Engineer: The target is a bacterial acylphosphatase: MKVHWKITLLGKVQGVWFRKSTQHEARKLGLTGFVKNEKDGSVYIEVEGEEAAVSEFVAWCSHGPDLASVKNVSMTKSDLEGFNSFVIA

The starting binder is a nanobody: EVQLVESGGGLVQAGGSLRLSCAASGFTFSLSSFGWYRQAPGKQRVVVASIYSSGRTHYSNSVKGRFTISRDNAKNTVYLQMNSLKPEDTAVYYCAKDNINLSSTVTRLRYYWGQGTQVTVSS

In silico complex, binder last:
């Protein structure tokens, strides 16, 4: 069953290779969507794919790459968009 | 109530091995993902290894090839086998679980932590 989640990460999440690491992890899990830095210092992700793979992806996002310090993860479920790949926006 | 209880820490010489255990209760263990984290003196708590409900694992670069995370669903226990220990592995090690629930439409993640177990690696 495919799901779509909008995810916001707060903490020390910019300038720590988060976006590149996110793209790598999403592609390993067969997920599509995008990741971008926001002007307020947060990282924003939209991820789409099989529910089990999305669950694993979110668990990874909660700690991120070695240099990151994720303090908060907020998620909202949304309708499928039909992304074809996972990109850095 | 979610409970995570670590054990197996201690003092060991460099090159030695330890196995940490995390006994879990208060939730459906087989559907959960877990992580081992460590916090060295004066440092931030960082992820060491993760094991997902699928059985897939992830390791930090500093422990890859030396540490193995595993789970025993029958015993509701997560393990961290630590081999080839180095002084820089000295830390308090924590077992952790998130509260991810993809059945809801809005979720704020938080973590459940154990009390921690001290690992000290002498040179």
């Amino acid at each position: 069953m495919k799901v779509h989640w909008k995810i916001t990460l707060l903490g020390k999440v910019q300038g720590v290779w988060f976006r590149k690491s996110t793209q790598h992890e999403a592609r390993k899990l067969g997920l599509t969507g995008f990741v971008k830095n926001e002007k307020d210092g947060s990282v924003y992700i939209e991820v789409e794919g099989e529910e089990a793979a999305v669950s694993e992806f979110v668990a990874w996002c909660s700690h991120g790459p070695d240099l990151a310090s994720v303090k908060n993860v907020s998620m909202t479920k949304s309708d499928l968009e039909g992304f074809n790949s996972f990109v850095i926006a | 109530e979610v409970q995570l209880v670590e054990s197996g820490g201690g003092l060991v010489q460099a090159g030695g091995s330890l196995r940490l255990s995390c006994a879990a209760s208060g939730f459906t263990f087989s559907l959960s993902s877990f992580g081992w984290y460590r916090q060295a003196p004066g440092k931030q708590r960082v992820v060491v290894a993760s094991i997902y409900s699928s059985g897939r694992t992830h390791y930090s670069n500093s422990v890859k090839g030396r540490f193995t995370i595993s789970r025993d669903n029958a015993k509701n226990t997560v393990y961290l086998q630590m081999n080839s220990l180095k002084p820089e592995d000295t830390a308090v090690y924590y077992c952790a679980k998130d509260n991810i629930n993809l059945s809801s439409t809005v979720t704020r993640l938080r973590y459940y932590w154990g009390q921690g177990t001290q690992v000290t690696v002498s040179s």

Where do they meet?

Analyst: With each chain numbered sequentially, CDR2 faces a target helix bearing Glu56, Ala59, Trp60 and His63. CDR3 also contacts that helix and pairs its backbone with the target strand carrying Val73, Met75 and Lys77. All structures and binding changes here are predictions, with no measurements behind them. Each mutant is compared with the baseline, the best design so far.

Engineer: Binder Leu109 in CDR3 rests against target Val73 and pairs with its backbone. Imagine changing only L109V. How would affinity compare?

Analyst: Higher, by prediction, so this becomes the baseline. Valine keeps the same contacts. Its beta-branched side chain favors an extended backbone, which may suit the strand pairing.

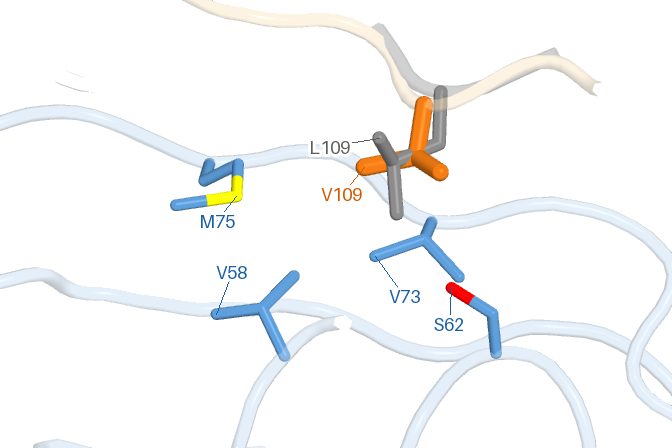
L109V, with the old side chain gray, the new one orange, and target Val58, Ser62, Val73 and Met75 blue. These views use one predicted model apiece and draw its polar contacts as dashes; the text goes by what most predictions agree on, which may be fewer bonds.

Engineer: Binder His58 in CDR2 lightly contacts target Trp60. Would H58W bind more weakly or more strongly?

Analyst: Much more strongly, the predictions say, and it is carried forward. Tryptophan lies against target Trp60, His63 and Pro65. Its broad ring probably buries surface that histidine leaves uncovered.

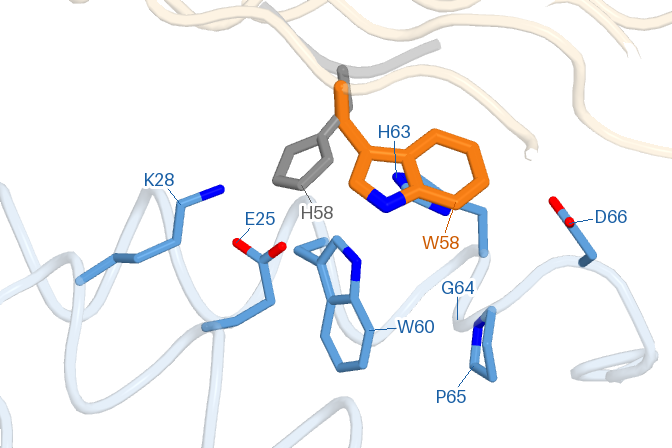
H58W near target Trp60, His63 and Pro65.

Engineer: Binder Tyr111 in CDR3 leans on target Ser62 and hydrogen-bonds to its backbone and side chain. Does Y111F leave binding intact?

Analyst: No, predicted binding suffers, so tyrosine stays. Phenylalanine preserves the packing but loses the hydrogen bonds, suggesting that the hydroxyl matters.

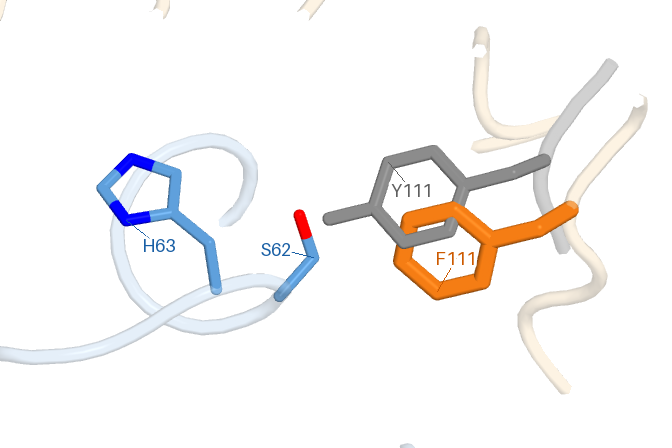
Y111F beside target Ser62 and His63.

Engineer: Binder Trp58 covers target Trp60, His63 and Pro65. How would affinity compare with W58Y?

Analyst: It is predicted to be lower. Tyrosine keeps target His63 and hydrogen-bonds to target Asp66, while binder Gln44 bonds to target Ser69. These polar gains apparently cannot replace the larger ring's packing.

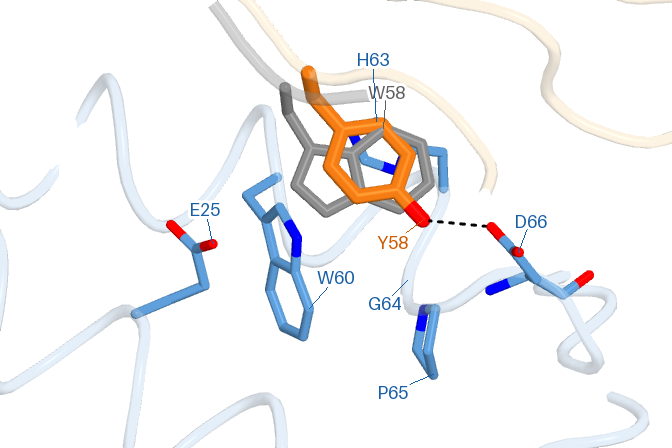
W58Y with target Trp60, His63, Pro65 and Asp66.

Engineer: Binder Arg56 in CDR2 forms salt bridges with target Glu25 and Glu56, near the target's positive Lys28. Binder Arg108 in CDR3 skims the target strand. Would R56K+R108Q be weaker or stronger?

Analyst: Weaker, as modelled. Lysine bridges only to target Glu56, and glutamine hydrogen-bonds to target Ser74. Binder Ile100 loses target Ala59, and binder Tyr111 its bond to the target Ser62 side chain. Arginine's reach may matter at 56, but neither substitution is isolated.

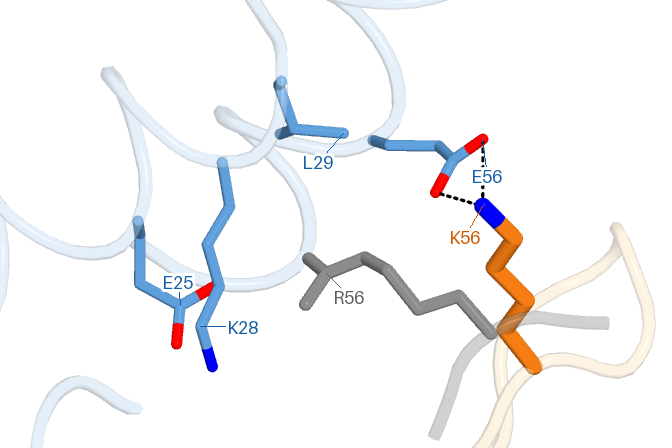
R56K among target Glu25, Lys28 and Glu56.

Engineer: Binder Ile100 in CDR3 sits against target Val58 and Ala59. Does binding survive I100L intact?

Analyst: No, it is computed to weaken. Leucine retains target Val58 but loses Ala59, so its different branching may fit the helix less well.

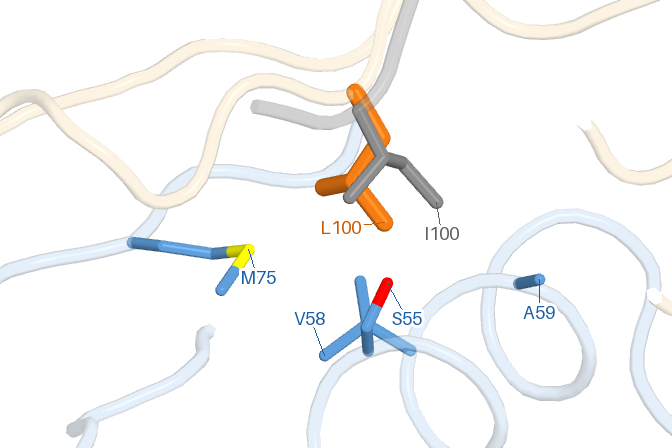
I100L near target Val58 and Ala59.

Engineer: Binder Ser33 in CDR1 just grazes target Ala59. Picture the S33Y mutant. How does its affinity compare?

Analyst: Far lower in the prediction, although tyrosine makes fuller contact with target Ala59. The contacts don't explain this; perhaps the ring is too bulky here.

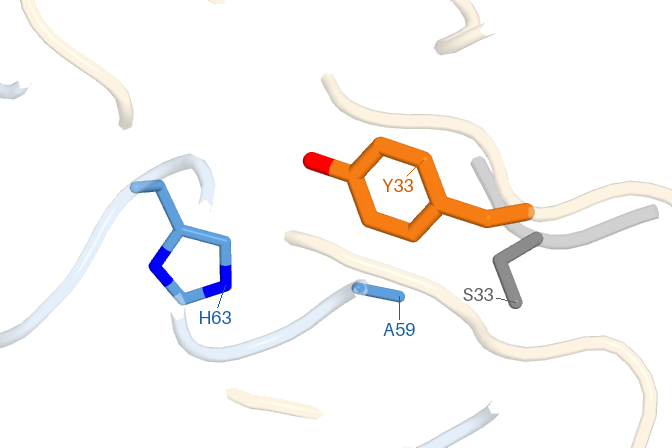
S33Y beside target Ala59 and His63.

Engineer: Binder Ser54 in CDR2 hydrogen-bonds to target Glu56. Would S54R weaken or strengthen binding?

Analyst: Probably neither: predicted binding is roughly equal, and serine stays. Arginine forms a salt bridge with target Glu56 and contacts target Ala52, perhaps gaining only enough to pay for restraining its flexible chain.

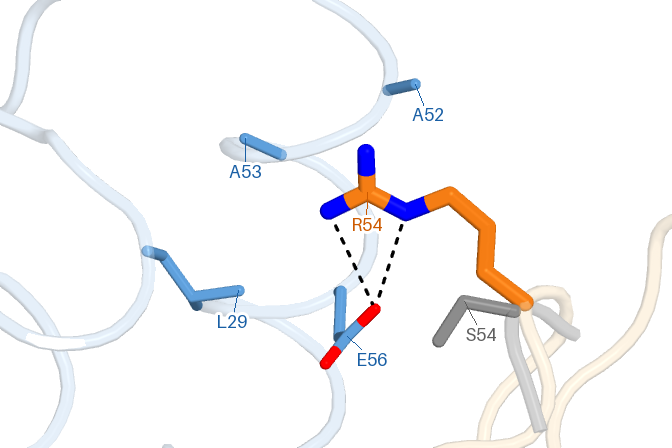
S54R with target Ala52 and Glu56.

Engineer: In CDR3, binder Thr105 and Val109 pair with the backbones of target Lys77 and Val73. Does T105E+V109L preserve binding?

Analyst: No, it is expected to impair it. The pairing persists, and leucine adds contact with target Ser62. Undoing the earlier valine gain could account for the loss, though glutamate's share is unknown.

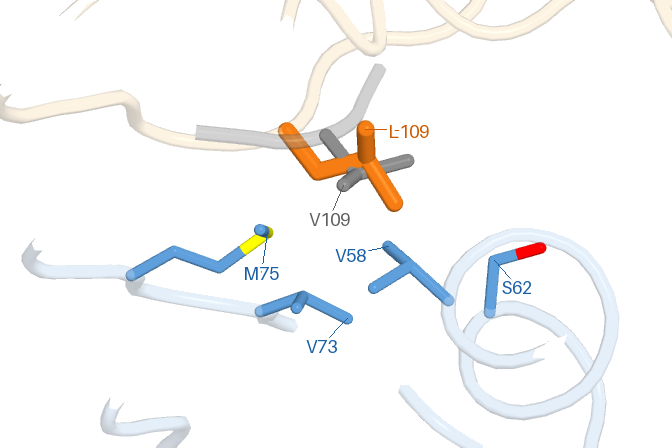
V109L near target Ser62 and Val73.

Engineer: Binder Asp98 in CDR3 brushes target Ala59, while binder Thr105 pairs with target Lys77. What would D98I+T105P do to affinity?

Analyst: Predicted affinity rises, and both join the baseline. Isoleucine only skims target Ala59 and Ser62, and proline keeps the backbone bond. Binder Thr107 gains target Trp5, though binder Leu102 loses target Val54 and binder Tyr111 its bond to the target Ser62 side chain. Proline may stiffen the loop, or removing aspartate may avoid burying a charge; the effects cannot be separated.

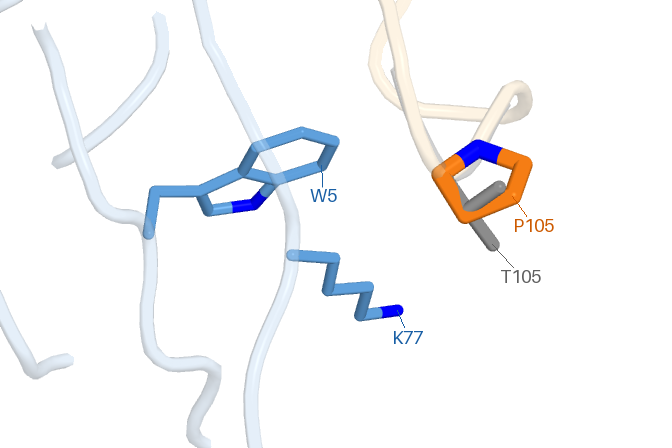
T105P beside target Trp5 and Lys77.

Engineer: Binder Ile100 contacts target Val58 and Ala59, while binder Ser103, also in CDR3, has no lasting partner. Is I100V+S103Y weaker or stronger?

Analyst: About equal, as computed, so the baseline stands. Valine keeps those contacts, and binder Leu102 regains target Val54. Tyrosine finds no stable contact, so it probably adds little.

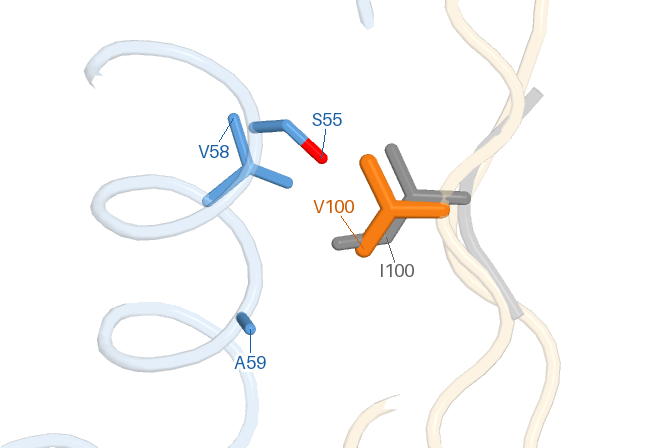
I100V with target Ser55, Val58 and Ala59.

Engineer: Binder Trp58 now rests on target His63 and Pro65, and binder Ile98 grazes target Ala59 and Ser62. Does W58T+I98Q leave binding intact?

Analyst: No, predicted binding falls sharply. Glutamine hydrogen-bonds to target Ser62 and the backbone of target Ala59, and binder Tyr111 recovers its lost bond, but threonine hardly reaches the target. Losing the large ring is the likely cause, though glutamine may contribute.

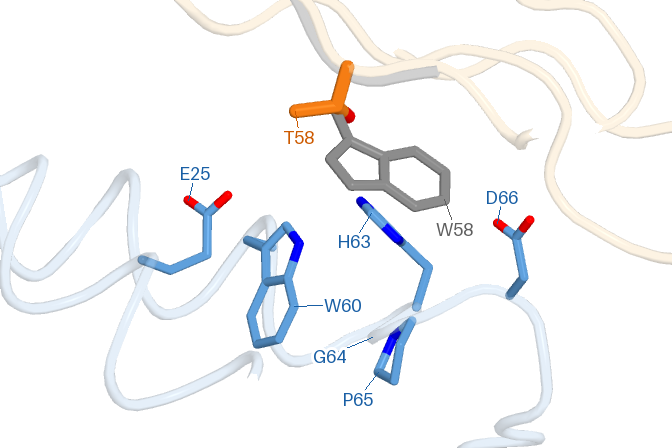
W58T near target Trp60, His63 and Pro65.

Engineer: Suppose the only substitution is I100V, at the binder's contact with target Val58 and Ala59. How would affinity compare?

Analyst: It is predicted to be comparable, and isoleucine stays. Valine holds those contacts and adds target Ser55, while binder Leu102 again reaches target Val54. A smaller beta-branched residue seems sufficient.

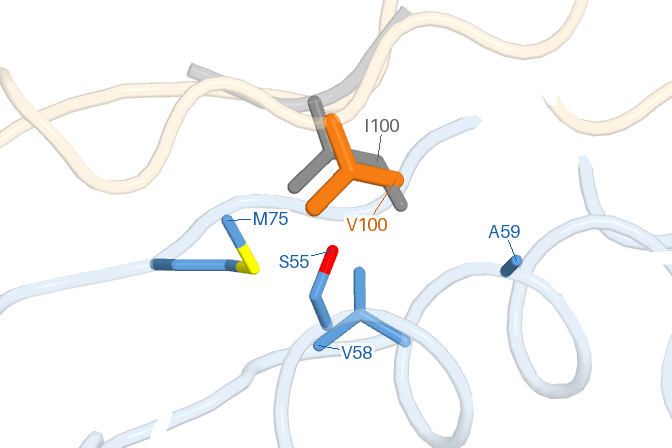
I100V among target Ser55, Val58, Ala59 and Met75.

Engineer: Binder Arg108 only brushes target Asn72, Val73 and Ser74. Would R108E bind more weakly or more strongly?

Analyst: Probably neither, by prediction, so it is not kept. Glutamate hydrogen-bonds to target Asn72, and binder Tyr111 trades packing for a hydrogen bond at target Ser62. Tolerating the reversal suggests that charge matters little at 108.

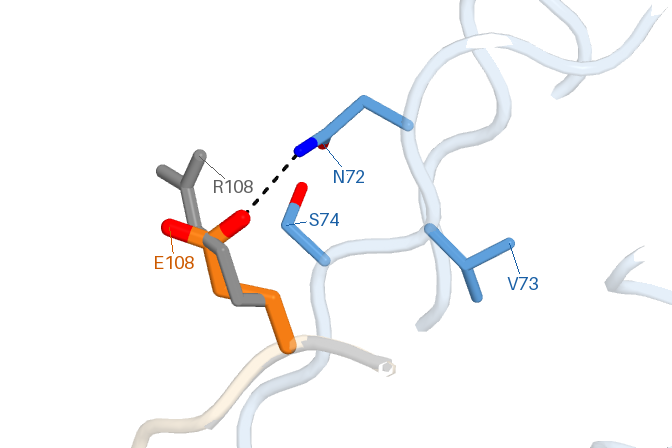
R108E beside target Asn72, Val73 and Ser74.

Engineer: Binder Arg56 bridges to target Glu25 and Glu56, and binder Val109 lies against target Val73. Does binding hold up with R56V+V109W?

Analyst: No, the modelled loss is large. Valine still touches target Glu56, but the salt bridges vanish. Tryptophan keeps the backbone pairing and spreads over target Val58, Cys61, Ser62, Val73 and Met75. Nearby contacts shift, with binder Thr107 losing target Trp5. Lost charge pairing, crowding, or both could be responsible.

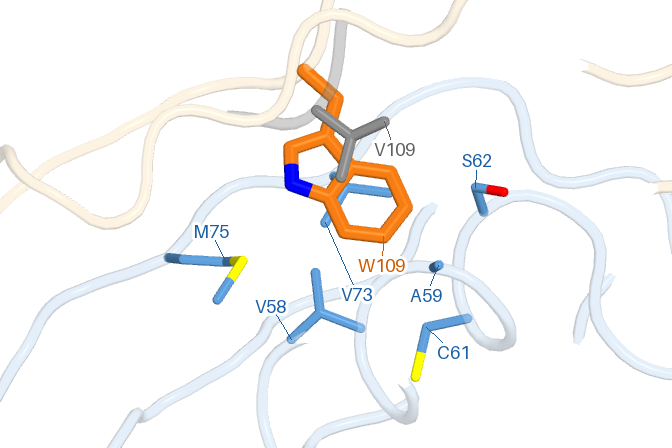
V109W among target Val58, Cys61, Ser62, Val73 and Met75.

Engineer: Binder Trp58 covers target His63 and Pro65, while binder Arg108 skims the target strand. Imagine W58Y+R108P. Where would affinity stand?

Analyst: Far below the baseline, as predicted. Tyrosine contacts target Trp60 and His63 and bonds to target Asp66, but misses target Pro65. The new proline grazes target Val73, and binder Thr107 loses packing against target Met75, although contacts appear elsewhere. Tyrosine was already unfavorable alone, and proline may also distort the paired strand.

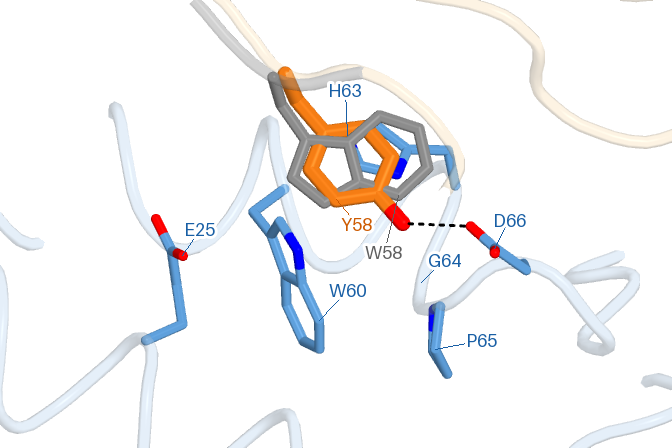
W58Y beside target Trp60, His63, Pro65 and Asp66.

Engineer: Would I100F, putting a ring where binder Ile100 meets target Val58 and Ala59, be weaker or stronger?

Analyst: Roughly equal in the prediction, leaving the baseline unchanged. Phenylalanine contacts target Ser55 and Val58, and binder Ile98 settles against target Ser62. These gains may offset losing target Ala59, a compensation that leucine lacks.

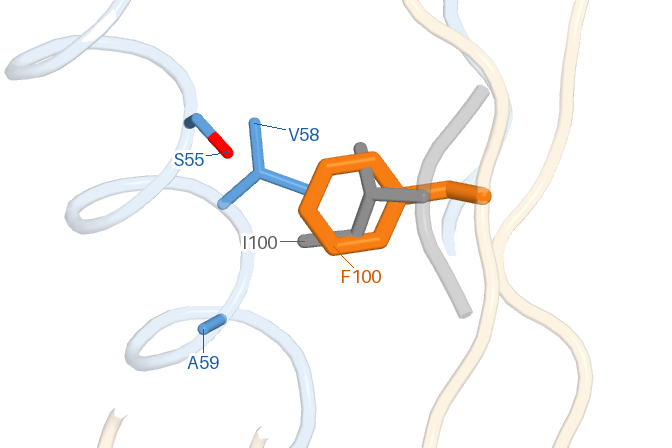
I100F with target Ser55, Val58 and Ala59.

Engineer: Binder Ser104 in CDR3 makes glancing contact with target Trp5. Does S104T leave binding intact?

Analyst: Yes, computed binding is essentially untouched, and serine stays. Threonine's contact is just as faint, so its extra methyl probably buries little.

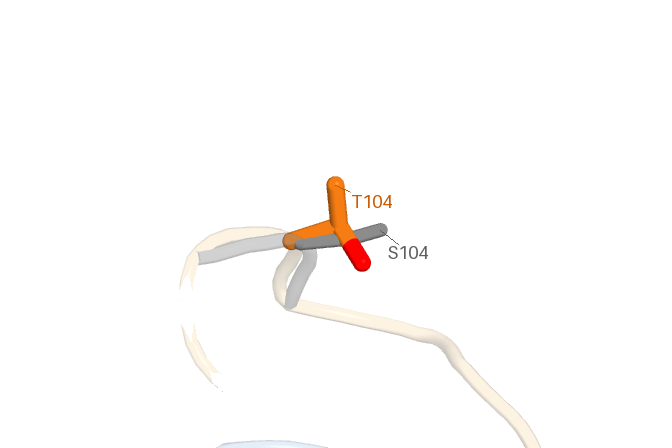
S104T, with no target residue close enough to be drawn.

Engineer: Binder Tyr52 in CDR2 lies across target Glu56, Ala59 and Trp60 and hydrogen-bonds to target His63. How would Y52N compare in affinity?

Analyst: Lower, by prediction. Asparagine only brushes target Glu56, and binder Ser54 loses its bond to that residue. Binder Leu102 gains target Val54 and Met75, apparently too little to replace the ring's coverage of the helix.

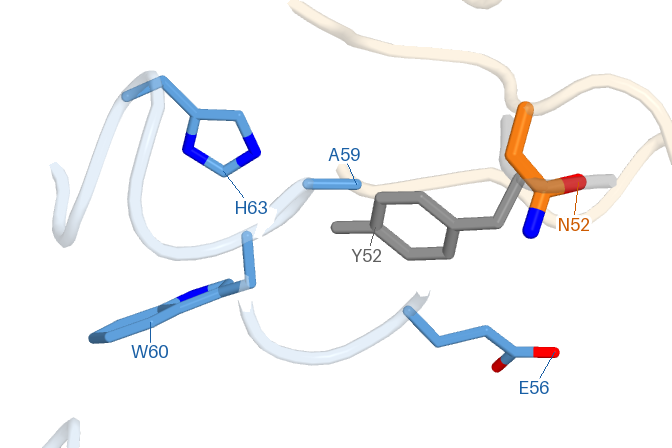
Y52N near target Glu56, Ala59, Trp60 and His63.

Engineer: Which design comes out best overall?

Analyst: The one carrying H58W+D98I+T105P+L109V, which has a confidently modelled interface and is predicted to bind far better than the start: EVQLVESGGGLVQAGGSLRLSCAASGFTFSLSSFGWYRQAPGKQRVVVASIYSSGRTWYSNSVKGRFTISRDNAKNTVYLQMNSLKPEDTAVYYCAKININLSSPVTRVRYYWGQGTQVTVSS

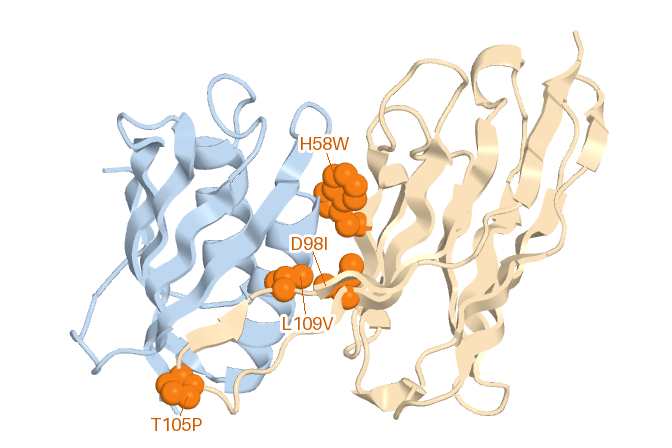
The final complex, with the target pale blue, the binder pale orange, and side chains that differ from the start as orange spheres.

Engineer: So what does this target want from a binder?

Analyst: The predictions favor aromatic coverage of the target helix and adjoining loop. Binder Trp58, against target His63 and Pro65, gives the clearest gain, and binder Tyr52 spans the helix. They also favor keeping binder Arg56 beside the target's glutamates, though that evidence comes from paired substitutions, and binder Tyr111, whose hydroxyl reaches the backbone of target Ser62.

Along the target strand, they favor backbone pairing through binder positions 105, 107 and 109, with compact, beta-branched valine at 109. Binder Ile98 and Pro105 are supported only as a pair. Binder position 100 suits a hydrophobic residue, but shape matters: isoleucine, valine and phenylalanine fare alike, and leucine worse. The substitutions at binder positions 54, 103 and 104, and charge reversal at 108, make little predicted difference.

The predictions argue against shrinking the binder's rings at 52 and 58, removing the hydroxyl at 111, or placing tyrosine at 33. Proline at 108 and tryptophan at 109 are suspect too, although each appears only alongside another substitution. Extra contacts alone do not ensure better predicted binding.